User: My target is the bacterial large ribosomal subunit protein uL23, and my starting design is an 80-residue minibinder.

Target: MSKPLHEILERPVITEKSVKLSQAGRYTFRCKTSANKIEIKAAIETVYEVEVANVNTLIMKGKTKQVGRARKGRTSDYKKAIVTLAPDAKATRLKEIFEGA

Starting binder: PHMLRMMIRMLKRRIKEIEIMIERLRKEIKRLAKQGGKGKKRRKRAKKILQYALFRRDMPEAEVKIDRRELRRMMRRMMQ

Structure prediction before any mutation:
């Protein structure tokens, strides 16, 4: 039994760089650190009904954030995944998310 | 046997709520575009929220697409 999708994919990473990558069929996601490339590939293929050619991952260190002067919080580490679609994949929903229209 | 059906019903309600939010955001983005140039910051923020809402809609929807064969098999086992 595979993991629930929300335990693999947390949110899209939407930046100027990731939007530019999306124009080349590469889509960037924030994932749980426990998620591996096989799980991430399967999750994207299930959610968006596309064929994934490759997944590149890297661990992003959490940052200290300030919650008032007396207390500091720390953001969690996360896995950044760049998902490359197969050449002829129709990525209508993914493009909608990353390109806004 | 009814637990899976209830979970699917709950997910469908969440999808509908997100879809209502998406529609409101699309209308607001259109309204801000009509105001001409100076609402640029607000429109940019609204577009970011829309992008996240679209992602959240797709996640519950995918879970509702549970293999119907698997779901029926599980329900039959629970009813025995």
């Amino acid at each position: 039994m595979s993991k629930p999708l929300h335990e693999i994919l947390e949110r899209p990473v939407i930046t100027e760089k990731s939007v530019k990558l999306s124009q080349a069929g590469r889509y960037t996601f924030r994932c749980k650190t426990s998620a591996n490339k096989i799980e991430i590939k399967a999750a994207i293929e299930t959610v968006y009904e596309v064929e994934v050619a490759n997944v590149n991952t890297l661990i992003m260190k959490g940052k200290t954030k300030q919650v008032g002067r007396a207390r500091k919080g720390r953001t969690s580490d996360y896995k950044k995944a760049i998902v490359t679609l197969a050449p002829d994949a129709k990525a209508t929903r993914l493009k909608e998310i990353f390109e806004g229209a | 046997p009814h637990m899976l059906r209830m979970m699917i019903r709950m997910l469908k309600r969440r999808i509908k709520e997100i879809e209502i939010m998406i529609e409101r955001l699309r209308k607001e983005i259109k309204r801000l575009a009509k105001q001409g140039g100076k609402g640029k910051k607000r429109r940019k923020r609204a577009k970011k929220i829309l992008q996240y809402a679209l992602f959240r809609r797709d996640m519950p929807e995918a879970e509702v697409k549970i293999d119907r064969r698997e779901l029926r098999r599980m329900m039959r086992r629970m009813m025995q």

What is the site like?

Advisor: It combines the target's strand residues Glu10, Arg11, Pro12 and Phe29 with helical stretches around His6, Tyr48 and Ile97 and nearby loops. Every structure and outcome I describe is a computed prediction, plausible but unverified by measurement.

User: The first trial makes Lys16Arg in the binder's first helix and Ala46Leu in its second. True or false: this variant binds less tightly than the start.

Advisor: False; it is predicted to bind far more tightly than the start, which has no reliable pose. It becomes the incumbent, the design that later replacements build on. Neither new residue consistently touches the target, so contacts don't explain the gain, and neither earns individual credit.

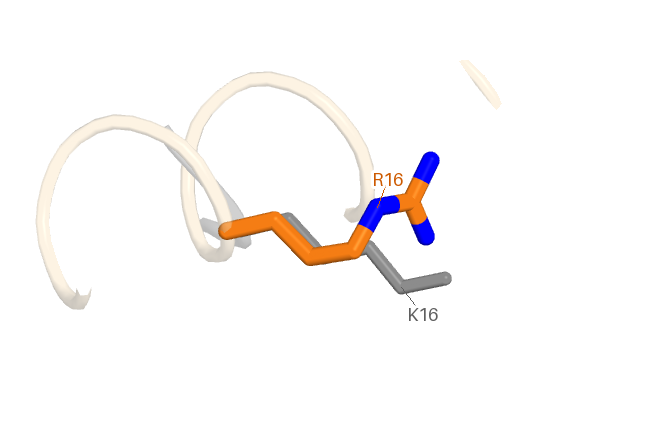
Lys16Arg, with the old side chain gray and the new orange; target residues, otherwise blue, are too distant to draw. The close-ups each come from a single predicted structure, whose polar contacts are dashed; some don't hold up in repeat predictions, and the text doesn't count them.

User: Binder Tyr52 hydrogen-bonds to target Arg11 and rests against Pro12 and Ile14. Is binding enhanced by Tyr52Phe?

Advisor: No, predicted binding is essentially unaltered, and the incumbent stays. Phenylalanine lies against target Arg11 and Pro12 without the hydrogen bond, suggesting the hydroxyl is dispensable.

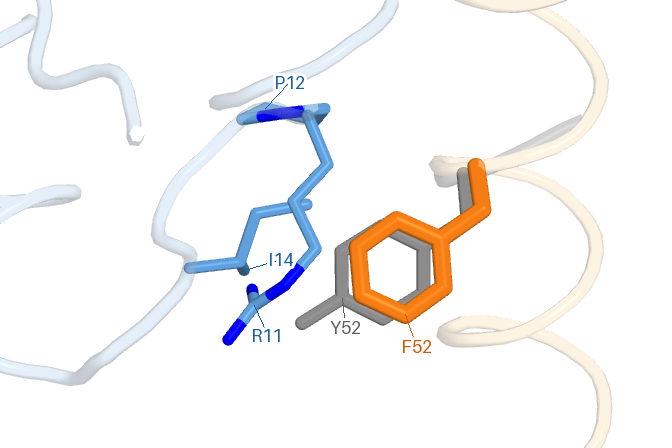
Tyr52Phe beside target Arg11, Pro12 and Ile14.

User: Binder Asp58 touches and hydrogen-bonds to target Tyr48, and forms a salt bridge with Arg93. Would Asp58Gly make the binder better?

Advisor: Probably not; it looks far worse, and the binder can no longer be placed reliably. Glycine removes the side chain behind those interactions and may also loosen the helix.

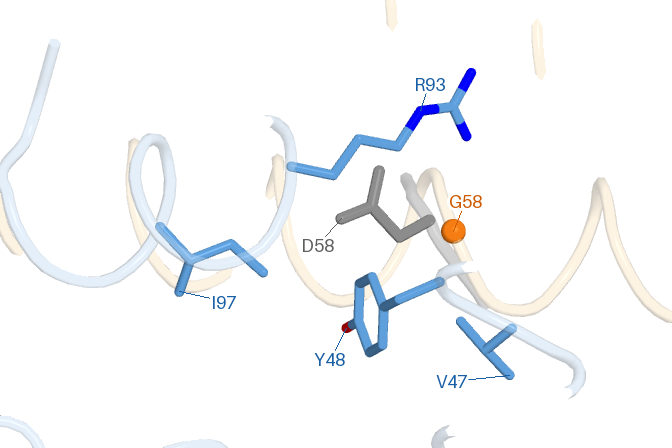
Asp58Gly near target Tyr48 and Arg93.

User: Take those same two residues together, with Tyr52Glu and Asp58Asn. True or false: this binds less tightly than the incumbent.

Advisor: True, far less tightly in the prediction. Binder Glu52 only grazes target Arg11, though binder Leu50 gains contact with target Ala101. Asn58 hydrogen-bonds to target Tyr48 and Arg93 but, being neutral, forms no salt bridge. That loss may matter, but either replacement could be responsible.

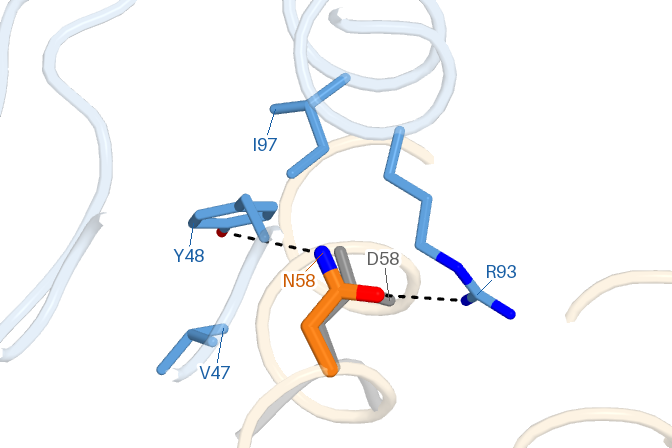
Asp58Asn near target Tyr48 and Arg93.

User: Binder Gln51 nestles against target Ile14 and Ile97 and hydrogen-bonds to the backbone of Ile97 and Phe98. Does Gln51Asn enhance binding?

Advisor: No, predicted binding is greatly diminished. Asparagine keeps those contacts except the Phe98 bond, and binder Asp58 loses its hydrogen bond to target Tyr48. An amide one carbon shorter probably cannot reach both backbone partners.

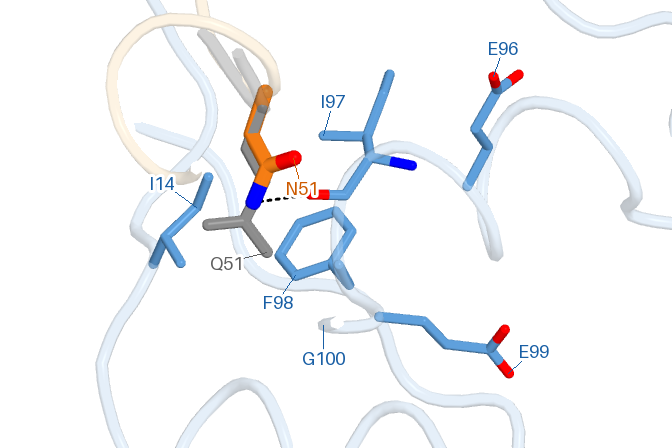
Gln51Asn beside target Ile14, Ile97 and Phe98.

User: Binder Glu61 forms a salt bridge with target Arg93. Would Glu61Ser be an improvement?

Advisor: Probably not; it looks much worse. Short, neutral serine makes no lasting target contact, which suggests Arg93 favors a second acidic partner alongside binder Asp58.

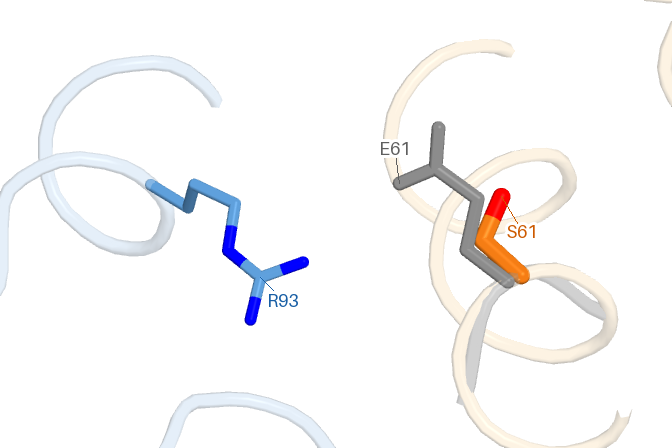
Glu61Ser with target Arg93.

User: Next, Asp58Arg comes with Lys65Glu, reversing the charges that pair with target Arg93 and Glu49, respectively. True or false: binding weakens.

Advisor: True, it is predicted to weaken sharply, leaving no dependable pose. Both salt bridges would become like-charge encounters, so repulsion is a likely cause, though the two effects cannot be separated.

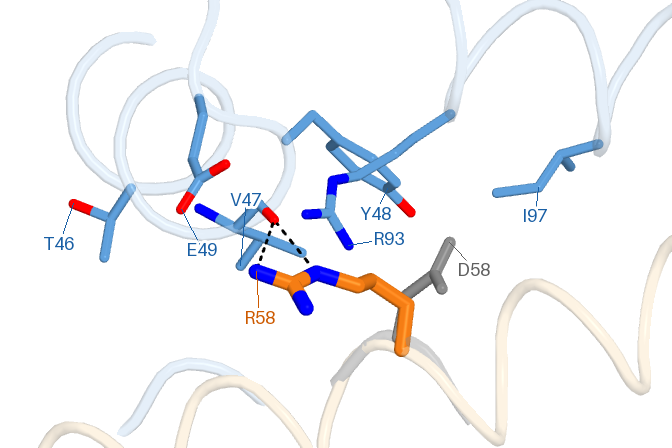
Asp58Arg with target Tyr48, Glu49 and Arg93.

User: Binder Phe55 sits against target Leu9, Glu10, Arg11, Pro12 and Phe29. Is binding enhanced by Phe55Trp plus Gln51Met, which replaces the backbone-bonding glutamine?

Advisor: No, modelled binding is greatly diminished. Trp55 keeps those neighbors and adds target Ile97, while Met51 touches target Ile14, Ile97 and Ala101 without the backbone hydrogen bonds. Losing those bonds, crowding by the larger ring, or both may outweigh the added contact.

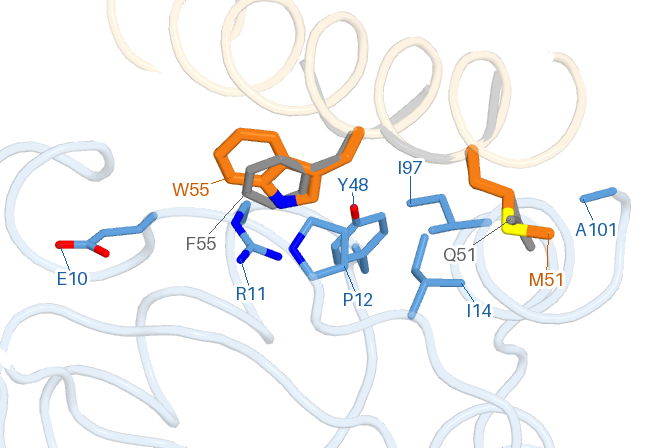
Phe55Trp and Gln51Met among target Arg11, Pro12, Ile14, Ile97 and Ala101.

User: Would Lys65Arg, at the salt bridge to target Glu49, make the binder better?

Advisor: Probably, yes, and this becomes the incumbent. Arginine keeps the bridge, lies against Glu49, and hydrogen-bonds to the backbone of target Thr46 and Val47. Its broad guanidinium group likely serves several partners at once while preserving the charge.

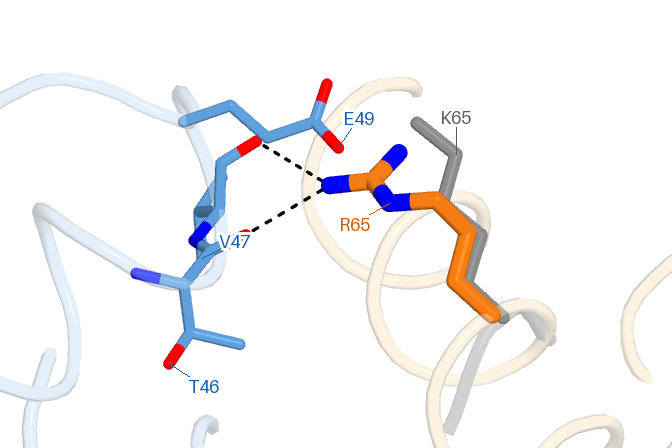
Lys65Arg beside target Thr46, Val47 and Glu49.

User: Binder Arg26 pairs with target Glu96, and Asp58 still engages target Tyr48 and Arg93. True or false: Arg26Lys with Asp58Glu binds less tightly than the incumbent.

Advisor: True; computed binding is far weaker. Both salt bridges survive, but Glu58 lacks the hydrogen bond to Tyr48. Binder Tyr52 loses its bond to target Arg11 and its contact with Pro12, and binder Arg65 comes near the similarly charged target Arg93. The longer acid may shift the interface, although this trial doesn't isolate it.

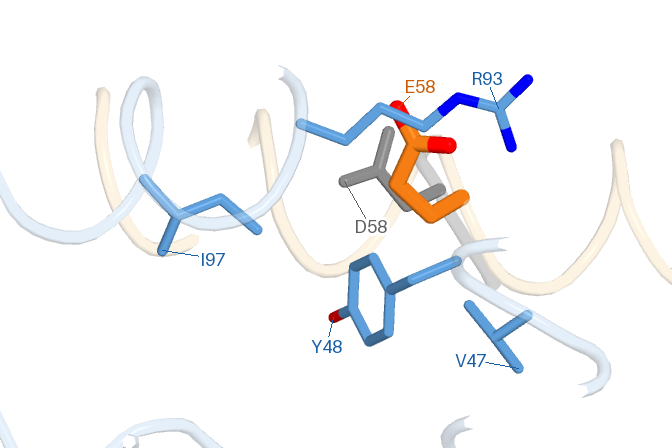
Asp58Glu near target Tyr48 and Arg93.

User: Binder Gln35 and Gly37 have no regular target partners. Is binding enhanced by Gln35Met with Gly37Leu?

Advisor: No, it is predicted to be essentially unaltered, so neither is kept. The new hydrophobic side chains find no partners either, apparently lying too far away.

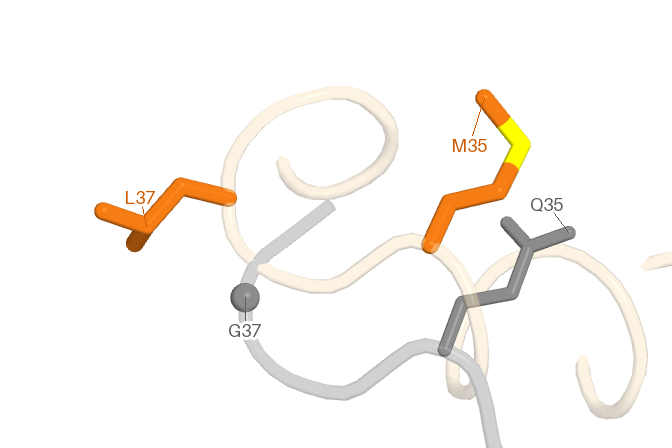
Gln35Met and Gly37Leu, with no target residue near enough to draw.

User: In the incumbent, Tyr52 hydrogen-bonds to target Arg11 and touches Pro12. Would Tyr52Trp improve the binder?

Advisor: Probably not; it looks worse. Tryptophan rests against Arg11 alone. Since phenylalanine gives up the hydrogen bond harmlessly, an awkward fit of the bulkier ring is the likelier cause.

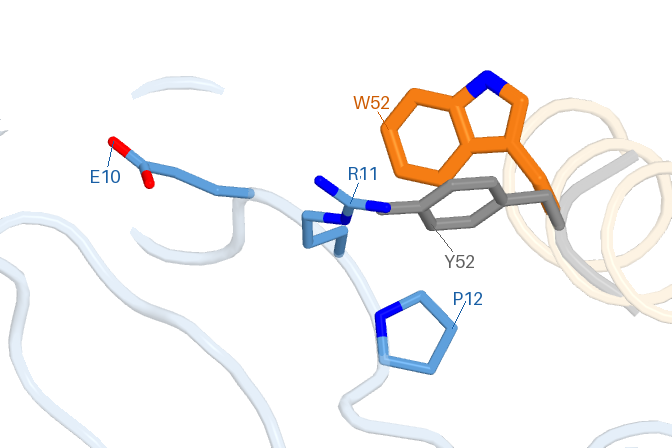
Tyr52Trp beside target Glu10, Arg11 and Pro12.

User: Ile49Glu and Glu70Lys change binder residues that make no persistent target contact. True or false: together they weaken binding.

Advisor: False; expected binding is roughly equal, and the incumbent stands. Neither new charge engages the target, which may be why the pair is tolerated.

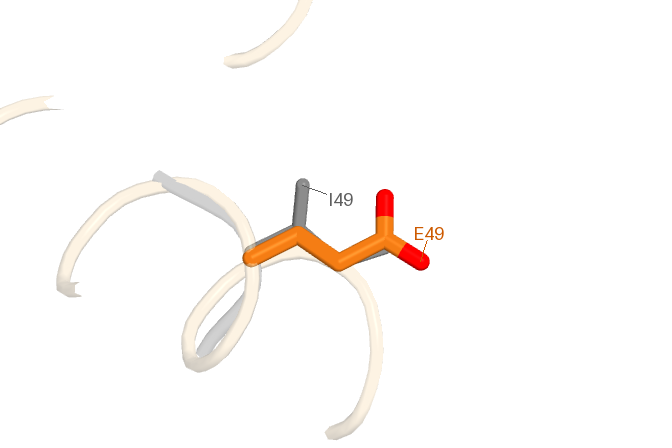
Ile49Glu, with no target residue within drawing range.

User: Binder Arg57 forms a salt bridge with target Glu96 but sits near positive Arg93, while binder Arg65 holds target Thr46, Val47 and Glu49. Does Arg57Tyr with Arg65His enhance binding?

Advisor: No, predicted binding falls steeply, and no trustworthy pose emerges. Tyrosine and mostly neutral histidine would probably forfeit both salt bridges, though each one's share of the damage is unknown.

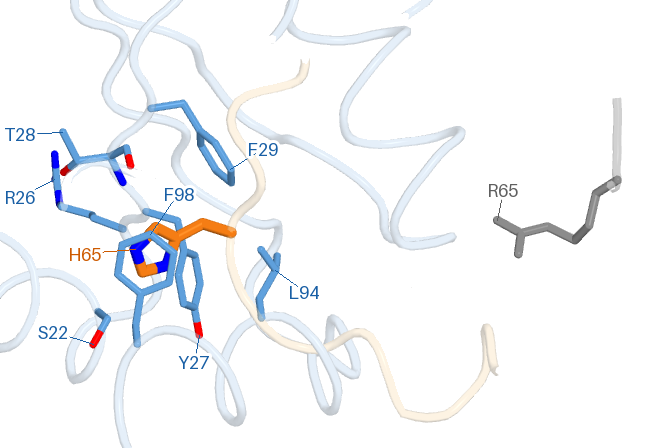
Arg65His, with the variant overlaid on the earlier design's pose, near target residues including Tyr27, Phe29 and Phe98.

User: Binder Pro60 lies in the second helix without consistently touching the target. Would Pro60Thr make the binder better?

Advisor: Probably, yes; it becomes the incumbent. Threonine has no steady partner either, but binder Asp58, Glu63 and Ile66 gain packing against target Arg93, His6 and Leu5, respectively. Proline interrupts helical hydrogen bonding, so removing it may let the helix settle against the target.

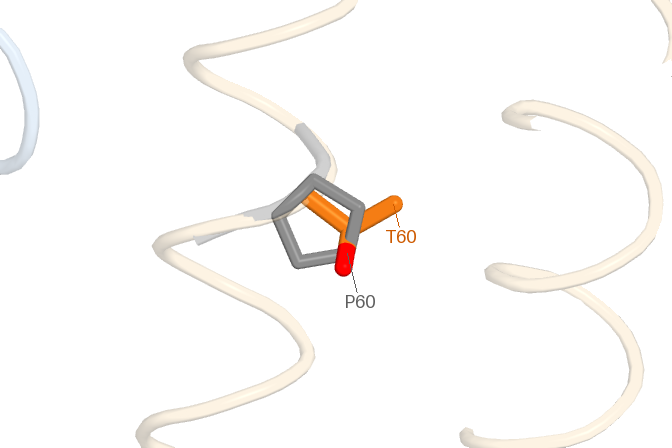
Pro60Thr, with no target residue close enough to show.

User: Binder Lys30, in the first helix, lacks a stable target contact. True or false: Lys30Arg binds less tightly than the incumbent.

Advisor: False; modelled binding is roughly equal, and lysine stays. Arginine finds no partner. Binder Glu63 loses its hydrogen bond and packing with target His6, hinting that this contact contributes little.

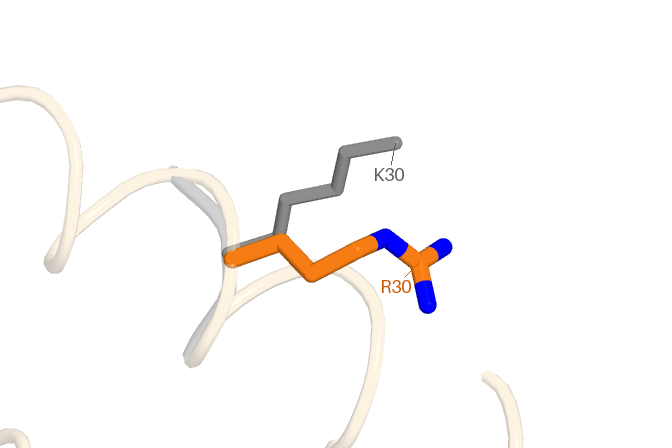
Lys30Arg, with the target too distant to appear.

User: Binder Tyr52 now lies against target Arg11 and Pro12, still hydrogen-bonded to the former. Is binding enhanced by Tyr52Val?

Advisor: No, predicted binding is essentially unaltered, so tyrosine stays. Valine merely brushes Arg11, suggesting that even the ring is optional.

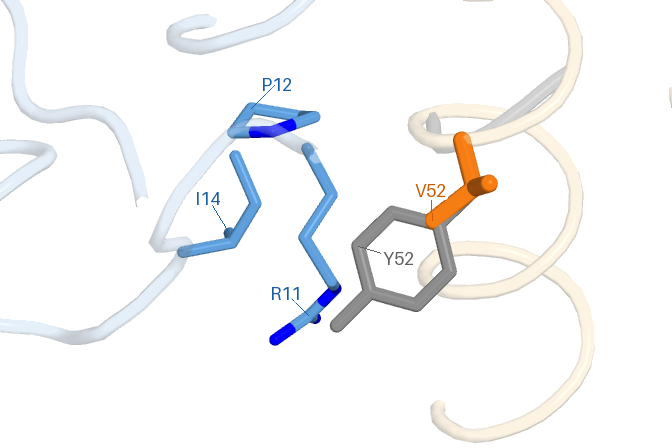
Tyr52Val beside target Arg11, Pro12 and Ile14.

User: Which design comes out best overall?

Advisor: The one carrying Lys16Arg, Ala46Leu, Pro60Thr and Lys65Arg. It is predicted to be far better than the start, with a confidently modelled interface.

Final binder: PHMLRMMIRMLKRRIREIEIMIERLRKEIKRLAKQGGKGKKRRKRLKKILQYALFRRDMTEAEVRIDRRELRRMMRRMMQ

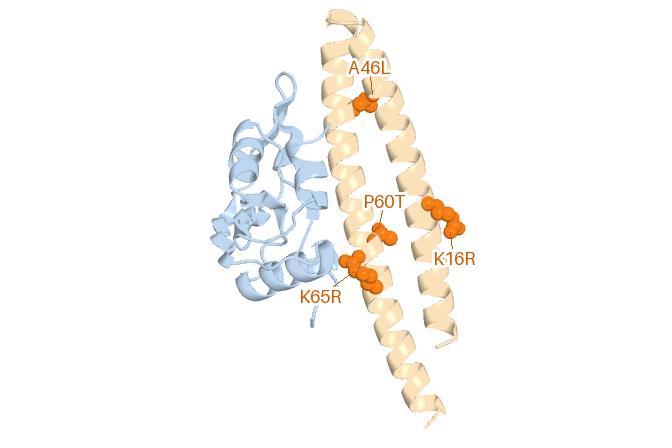
The final complex, with the target pale blue, the binder pale orange, and side chains that differ from the start as orange spheres.

User: What does this target want from a binder?

Advisor: The predictions favor an interface carried by the binder's second helix, with well-placed polar groups. Single replacements support glutamine at 51 to reach the target backbone around Ile97, aspartate at 58 for target Tyr48 and Arg93, glutamate at 61 for that same arginine, and arginine at 65 for target Glu49 and the nearby backbone.

Hydrophobic packing accompanies them: binder Phe55 on the target's Leu9 to Pro12 stretch and Phe29, Leu54 on target Ile97, and Met59 and Ile66 around target Leu5. Binder Arg26 and Arg57 pair with target Glu96. None of these is changed alone, so their importance is less certain.

Binder position 52 accepts tyrosine, phenylalanine or valine, but fares worse with tryptophan. The predictions also favor threonine over proline at 60, and argue against shortening Gln51 or stripping the charges at 58, 61 and 65.